Antibody variants against DNA polymerase III subunit beta

The target is a bacterial protein annotated as DNA polymerase III subunit beta, possibly a single domain of it. The binder is an antibody Fv, and its site spans a helix and the neighboring strands and loops.

Target sequence: MRAEIATRRDEIAELCRRHGVARLEIFGSAARGTDFDPATSDADFLVEFDPSREHMTFKELFAFENALAAALGREVDVLSDLPKNKYLLASINECREIVYEA

Starting antibody: VH: QVQLVQSGAEVKKPGSSVKVSCKASGYNFNSGKISWVRQAPGQGLEWMGRILPKLGYANYAQKFQGRVTITADKSTSTAYMELSSLRSEDTAVYYCARPGEGNEMKRGLDYWGQGTTVTVSS VL: QSVLTQPPSASGTPGQRVTISCSGSSSNIGVDYVNWYQQLPGTAPKLLIYDDNKRPRGVPDRFSGSKSGTSASLAISGLQSEDEADYYCAALVSISRDMVFGGGIKLTVL

Structure prediction before any mutation:
């Protein structure tokens, strides 16, 4: 996990609590740390919201994504569903790392 | 300057397929989502689907599920929309579009291609 | 039928305030943001309002959006002849993850 993300764990945890996030994982180049370009790379996240919720709206997802982008000072992509393509899913699973868990 | 440039007009027969291209410039293609929206003559806008080029992850509107394929070629910064089993009702202008810059603008389609006219005639 | 409903047409005279409506449901407008698009004849659509009531740079403040329950409105104050266009509301649908557009409304400036 890139230091730009790891040094912000406490701020990320507060955002996760505020937005009802149960689990947040980082994946892709920001998780690998070896092929991340600090100037241009997004940070990619998988989110699980509190399971007591019946479903998550796009409004809630976008609010969390925007808050996370502001805290990290970069663009982020927050996925709430894993891809069905098995090769893409396997690639994501190779480099997943927990950032926050309630 | 963000720019989306689409391939030229096409005339197709019923039952065939069409593949429309959308070449992006002026931003990091991998980080932007591309949506496809069509408009039949005298009709409204209709969202077909979107792709996240970084992951090759596409979502399709239920109406087009099974007939539409949206892809991206990262090496050429080009998105594609292919519609199969064409019918006369598929006659429309097809647009590619993307969200605005910054995360707050990601929800609206702020940049649009010039449109590609596809005519399906028997 | 979870499509967004708009009246087919509206009209006004220069200087008037016109309000354009969009009706949806609890699966779209009621839980998610509404965007508005302007389409001038022969052109691609242009984003006019995002996140219910926010204007992109370059959109005059005489355009305003609002939302109440499952309905959204676009207001145009100080109506001008160049405002003659088609206007579309759009929303995301939480269950299907689709974007849906309203049927569009043709605004005529008399």
């Amino acid at each position: 996990m890139r230091a730009e993300i790891a040094t912000r764990r406490d701020e990320i945890a507060e955002l996760c609590r505020r937005h009802g996030v149960a689990r947040l994982e980082i994946f892709g180049s920001a998780a690998r740390g070896t092929d991340f370009d600090p100037a241009t790379s997004d940070a990619d996240f998988l989110v699980e919201f509190d399971p007591s919720r019946e479903h998550m709206t796009f409004k809630e997802l976008f609010a969390f994504e925007n808050a996370l982008a502001a805290a990290l000072g970069r663009e982020v992509d927050v996925l709430s569903d894993l891809p069905k393509n098995k090769y893409l899913l396997a690639s994501i699973n190779e480099c997943r790392e927990i950032v926050y868990e309630a | 300057q963000v720019q989306l440039v689409q391939s030229g007009a096409e005339v197709k027969k019923p039952g065939s397929s069409v593949k429309v291209s959308c070449k992006a410039s002026g931003y990091n293609f991998n980080s932007g989502k591309i949506s496809w929206v069509r408009q039949a003559p005298g009709q409204g806008l209709e969202w077909m689907g979107r792709i996240l080029p970084k992951l090759g992850y596409a979502n399709y509107a239920q109406k087009f599920q099974g007939r539409v394929t949206i892809t991206a070629d990262k090496s050429t910064s080009t998105a594609y929309m292919e519609l199969s089993s064409l019918r006369s009702e598929d006659t429309a202008v097809y647009y590619c579009a993307r969200p605005g810059e910054g995360n707050e603008m990601k929800r609206g389609l702020d940049y649009w291609g010039q449109g590609t006219t596809v005519t399906v005639s028997s | 039928q979870s499509v967004l409903t708009q009246p087919p047409s509206a009209s006004g005279t220069p200087g008037q305030r016109v309000t354009i409506s969009c009706s949806g449901s609890s699966s779209n407008i009621g839980v998610d943001y509404v965007n508005w698009y302007q389409q001038l004849p022969g052109t691609a659509p242009k984003l006019l309002i995002y996140d219910d009531n926010k204007r992109p740079r370059g959109v005059p403040d005489r355009f305003s959006g609002s939302k109440s329950g499952t309905s959204a409105s676009l207001a145009i104050s100080g109506l001008q002849s160049e405002d003659e266009a088609d206007y579309y509301c759009a929303a995301l649908v939480s269950i299907s993850r689709d974007m849906v557009f309203g049927g569009g409304i043709k605004l005529t400036v008399l």

On the target, the helix presents F58, K59, F62, E65 and N66, with H55, M56 and T57 leading into it. Alongside lie the acidic D42, D44, D77 and D81 and the nonpolar F27, L79, P83 and L88. Antibody residues are marked heavy or light and numbered sequentially along each chain; unmarked residues are the target's. All structures and effects here are predictions from a structural model, plausible but not measured.

The starting antibody is the current lead for the first design, heavy E104Q, and computed binding goes down. The glutamate, in CDR-H3, only grazes target N66, and the variant cannot be placed reliably, so the contacts do not explain the loss.

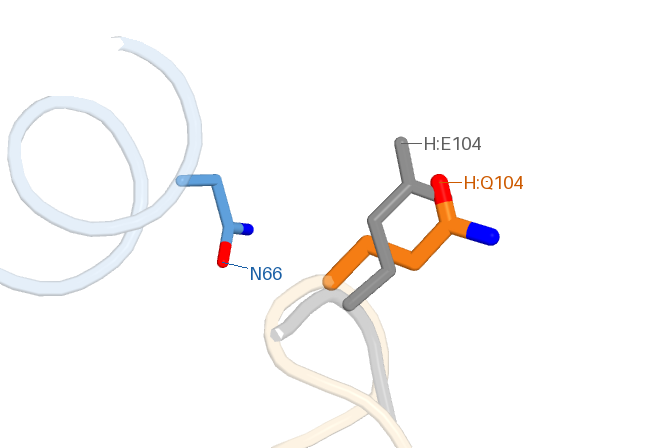
Heavy E104Q near target N66, with the old side chain gray, the new one orange and target residues blue. Dashes in these pictures mark polar contacts in a single prediction; a bond that most other predictions lack is treated as absent in the text.

Heavy E104Q + heavy R107F + light D32W gives a large predicted loss. In the current lead, heavy R107 rests against target F62, while light D32 in CDR-L1 hydrogen bonds to the backbone of F58 and K59. Tryptophan could not accept those bonds, but with three mutations and no trustworthy pose, the cause stays open.

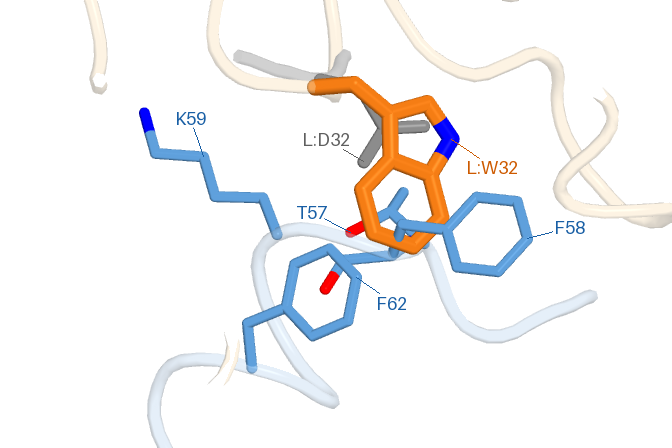
Light D32W, laid onto the earlier design's pose, with target T57, F58, K59 and F62.

Light V93D is predicted to boost binding, and this design becomes the current lead. Valine and aspartate alike only brush target F58 from CDR-L3. Elsewhere, heavy K54 loses its packing with D44 and heavy L55 with L88, so the gain has no evident source in the contacts.

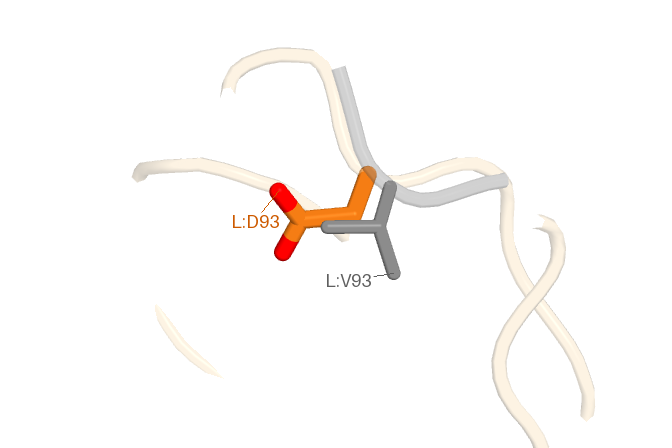
Light V93D, with no target residue near enough to draw.

With heavy E104R, predicted affinity is about unchanged. The arginine lies against target E75, whereas the glutamate skimmed N66. A positive charge looks suited to that acidic neighbor, but it brings no clear benefit and is not kept.

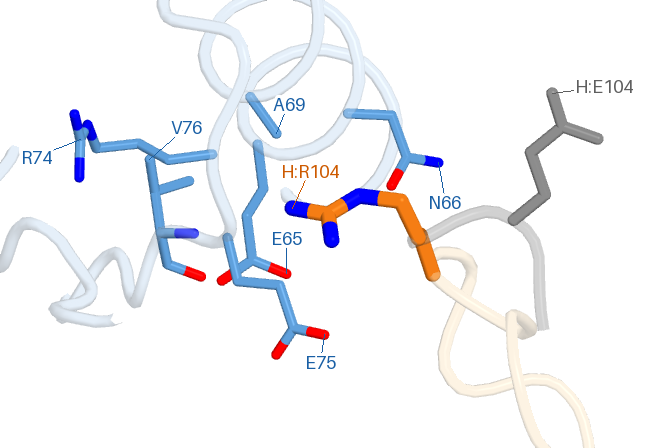
Heavy E104R among target E65, N66, A69, R74, E75 and V76.

Light D32E sends computed binding sharply up and joins the current lead. The glutamate keeps the hydrogen bonds to the backbone of target F58 and K59, and now lies against T57 as well as F58. The first turn of a helix typically exposes backbone NH groups that suit a carboxylate, and the extra methylene may let it settle there more comfortably in this background.

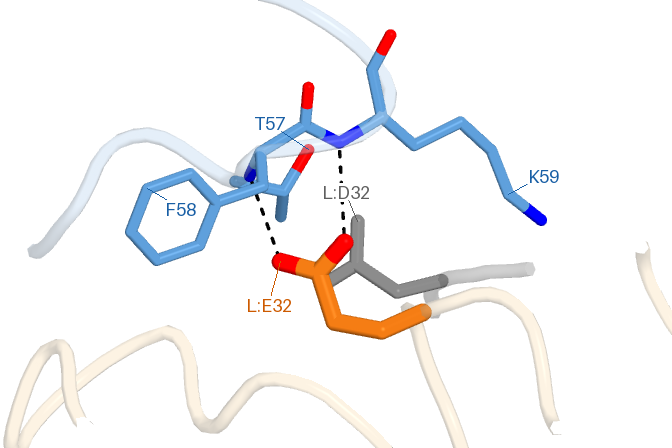
Light D32E beside target T57, F58 and K59.

Heavy L55I + heavy Y57H + light D93L is predicted to diminish binding greatly. In CDR-H2, heavy L55 covers target F27 and L79, which isoleucine scarcely reaches. Heavy Y57 spreads over L79, P83 and L88; histidine holds on to P83 and a hydrogen bond with D81 but leaves both leucines. Light 93 remains peripheral. Poorer coverage of the nonpolar patch is a likely cause, though removing the favorable light D93 may also matter.

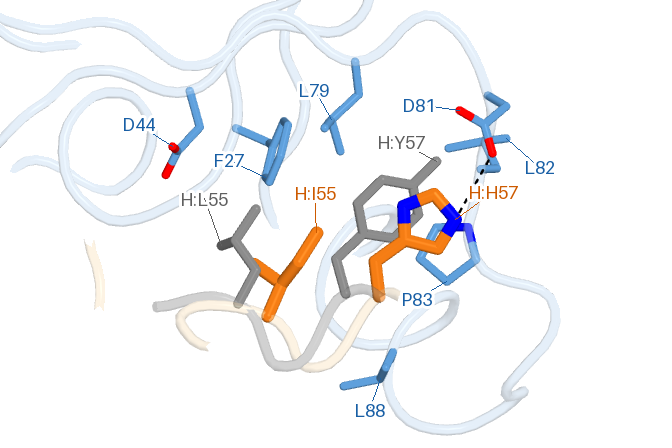
Heavy L55I + heavy Y57H with target F27, L79, D81, P83 and L88.

Heavy R107G leaves computed binding roughly level and is not carried forward. Target F62 loses its contacts with the arginine and with light L92, but heavy M105 now meets L61 and F62. That nonpolar stand-in may compensate.

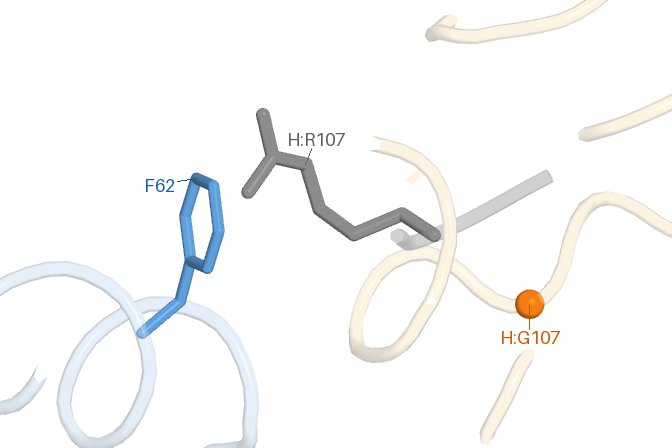
Heavy R107G next to target F62.

Heavy P99R + heavy R107D + light L92P brings a predicted gain, and all three enter the current lead. Heavy R99 just reaches target F62, where the proline had no lasting contact, and heavy D107 lies against that ring as the arginine did. Light P92 keeps F58 but releases F62. Meanwhile light Y33 and heavy N103 close on F62, and heavy N103 adds a hydrogen bond to E65. The loops seem to refit around the helix, but no single mutation can be credited.

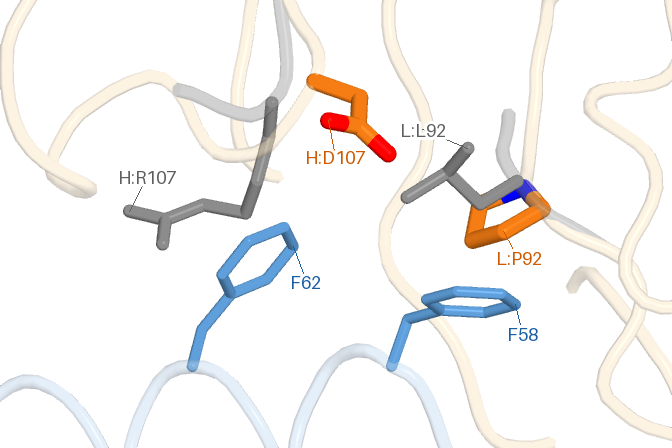
Light L92P + heavy R107D with target F58 and F62.

Predicted affinity decreases with heavy S31H + heavy L52D + heavy N103D. Heavy H31 in CDR-H1 gains a hydrogen bond to target D42, but heavy D52 puts a negative charge beside D77, where leucine had rested. Heavy D103 stays on N66 while losing F62 and the bond to E65, which a carboxylate cannot donate. Light R97 also loses S80 and D81. Repulsion from the acidic surface plausibly outweighs new salt bridges from heavy K33 to D77 and heavy K106 to E65.

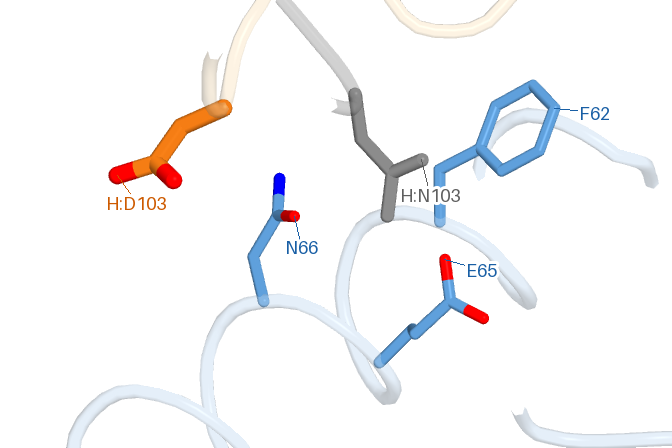
Heavy N103D facing target F62, E65 and N66.

For light R97L, computed binding goes down. This CDR-L3 arginine forms a salt bridge with target D81, hydrogen bonds to S80 and the M56 backbone, and leans on F58. Leucine retains only the F58 contact, which suggests that the charged, hydrogen-donating tip is what it fails to replace.

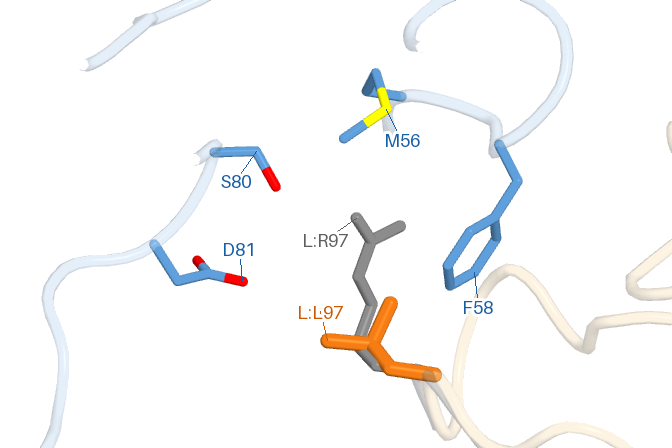
Light R97L with target M56, F58, S80 and D81.

The reversion light P92L makes little difference to predicted binding, so the proline stays. Leucine again touches both target F58 and F62. Heavy N103 loses F62 and its hydrogen bonds to E65 and N66, while heavy K106 takes up those two polar partners. The earlier three-mutation gain therefore probably owes more to the heavy chain pair than to the proline.

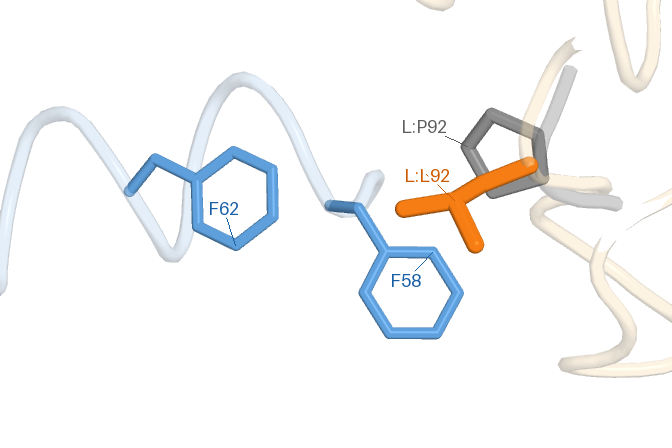
Light P92L beside target F58 and F62.

Heavy D107L + light D93Y + light S94A yields a predicted loss. Heavy L107 still meets target F62, but light Y93 finds no stable partner, and light A94 gives up the serine's contact with T57. Hydrogen bonds from heavy N103 to N66 and from light E32 to the K59 backbone also disappear. A looser hold on the helix may be responsible, as may the removal of light D93.

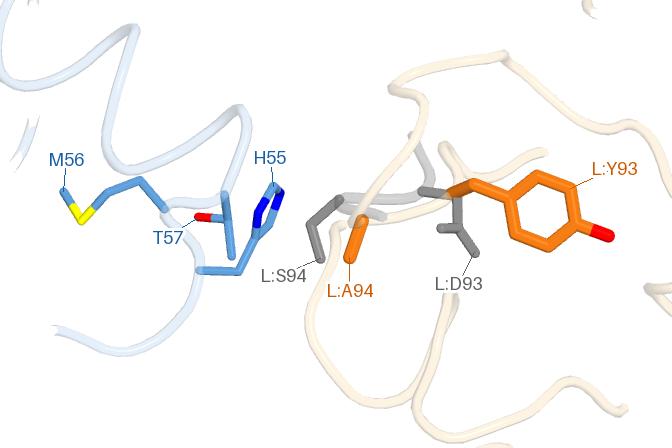
Light D93Y + light S94A near target H55, M56 and T57.

Heavy N103H + light E32D + light S94D is predicted to diminish binding. Heavy H103 still bonds to target E65 but lacks the asparagine's F62 contact and N66 hydrogen bond. Light D32 keeps its backbone bonds and loses T57, while light D94 stays against T57 as the serine did. A new salt bridge from light D52 to K59 apparently does not make up the difference, and the mutations' effects cannot be separated.

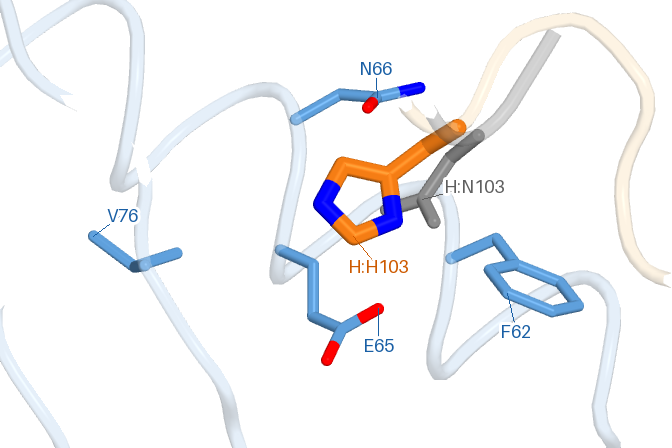
Heavy N103H with target F62, E65, N66 and V76.

Computed binding holds about steady with light S94T, which is not kept. Threonine keeps target T57 and adds H55, but light I95 lets go of H55, so this looks like an even exchange.

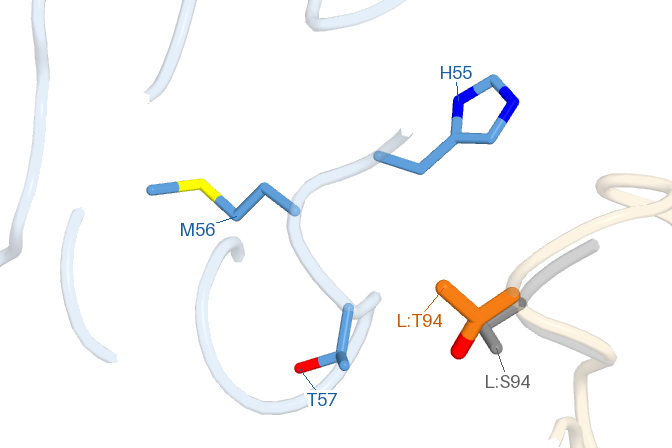
Light S94T alongside target H55, M56 and T57.

Light E32D alone has little effect on predicted affinity, and the glutamate stays. This time aspartate reaches target T57 as well as F58 and keeps the backbone hydrogen bonds. The large earlier advantage of glutamate thus seems to depend on the surrounding loops, perhaps on whether the shorter side chain can reach T57.

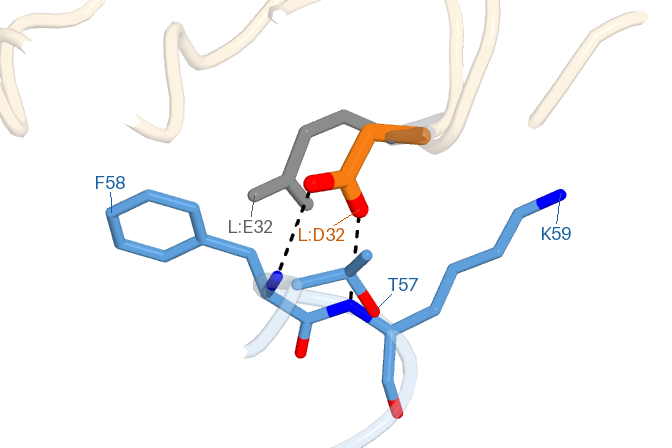
Light E32D beside target T57, F58 and K59.

The best design of the series carries heavy P99R + heavy R107D + light D32E + light L92P + light V93D. Its computed binding is far above that of the start, and its interface is modelled with confidence.

Final antibody: VH: QVQLVQSGAEVKKPGSSVKVSCKASGYNFNSGKISWVRQAPGQGLEWMGRILPKLGYANYAQKFQGRVTITADKSTSTAYMELSSLRSEDTAVYYCARRGEGNEMKDGLDYWGQGTTVTVSS VL: QSVLTQPPSASGTPGQRVTISCSGSSSNIGVEYVNWYQQLPGTAPKLLIYDDNKRPRGVPDRFSGSKSGTSASLAISGLQSEDEADYYCAAPDSISRDMVFGGGIKLTVL

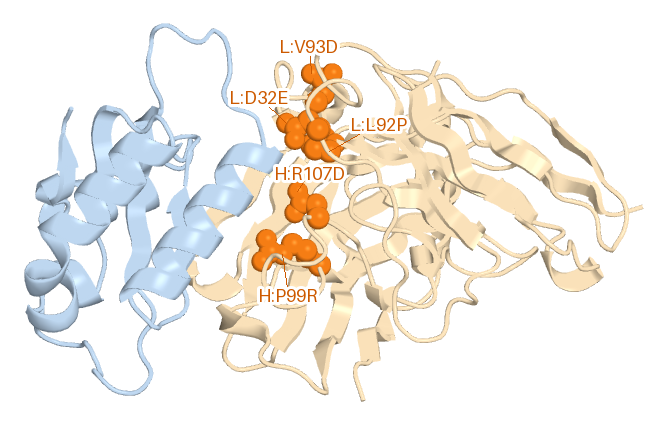
The whole final complex, target pale blue and antibody pale orange, with side chains that differ from the start as orange spheres.

At the start of the target helix, the predictions favor a carboxylate at light 32 against the backbone of F58 and K59, with glutamate matching or beating aspartate depending on the background. They favor arginine at light 97 to span M56, F58, S80 and D81, and aspartate over valine at light 93, though no contact explains why. From combined mutations, they also point to leucine at heavy 55 and tyrosine at heavy 57 over the nonpolar patch, and to asparagine at heavy 103 for E65 and N66. Heavy K54, never varied, pairs with D42, D44 and D77.

Target F62 accepts several partners, leaving latitude at heavy 107 and light 92, and light 94 takes serine or threonine. The predictions disfavor leucine at light 97 and glutamine at heavy 104, although arginine is tolerated at the latter. Less certainly, they argue against a bulky aromatic at light 32, thinner coverage of the nonpolar patch, and acids at heavy 52 and heavy 103, where they face the target's own carboxylates.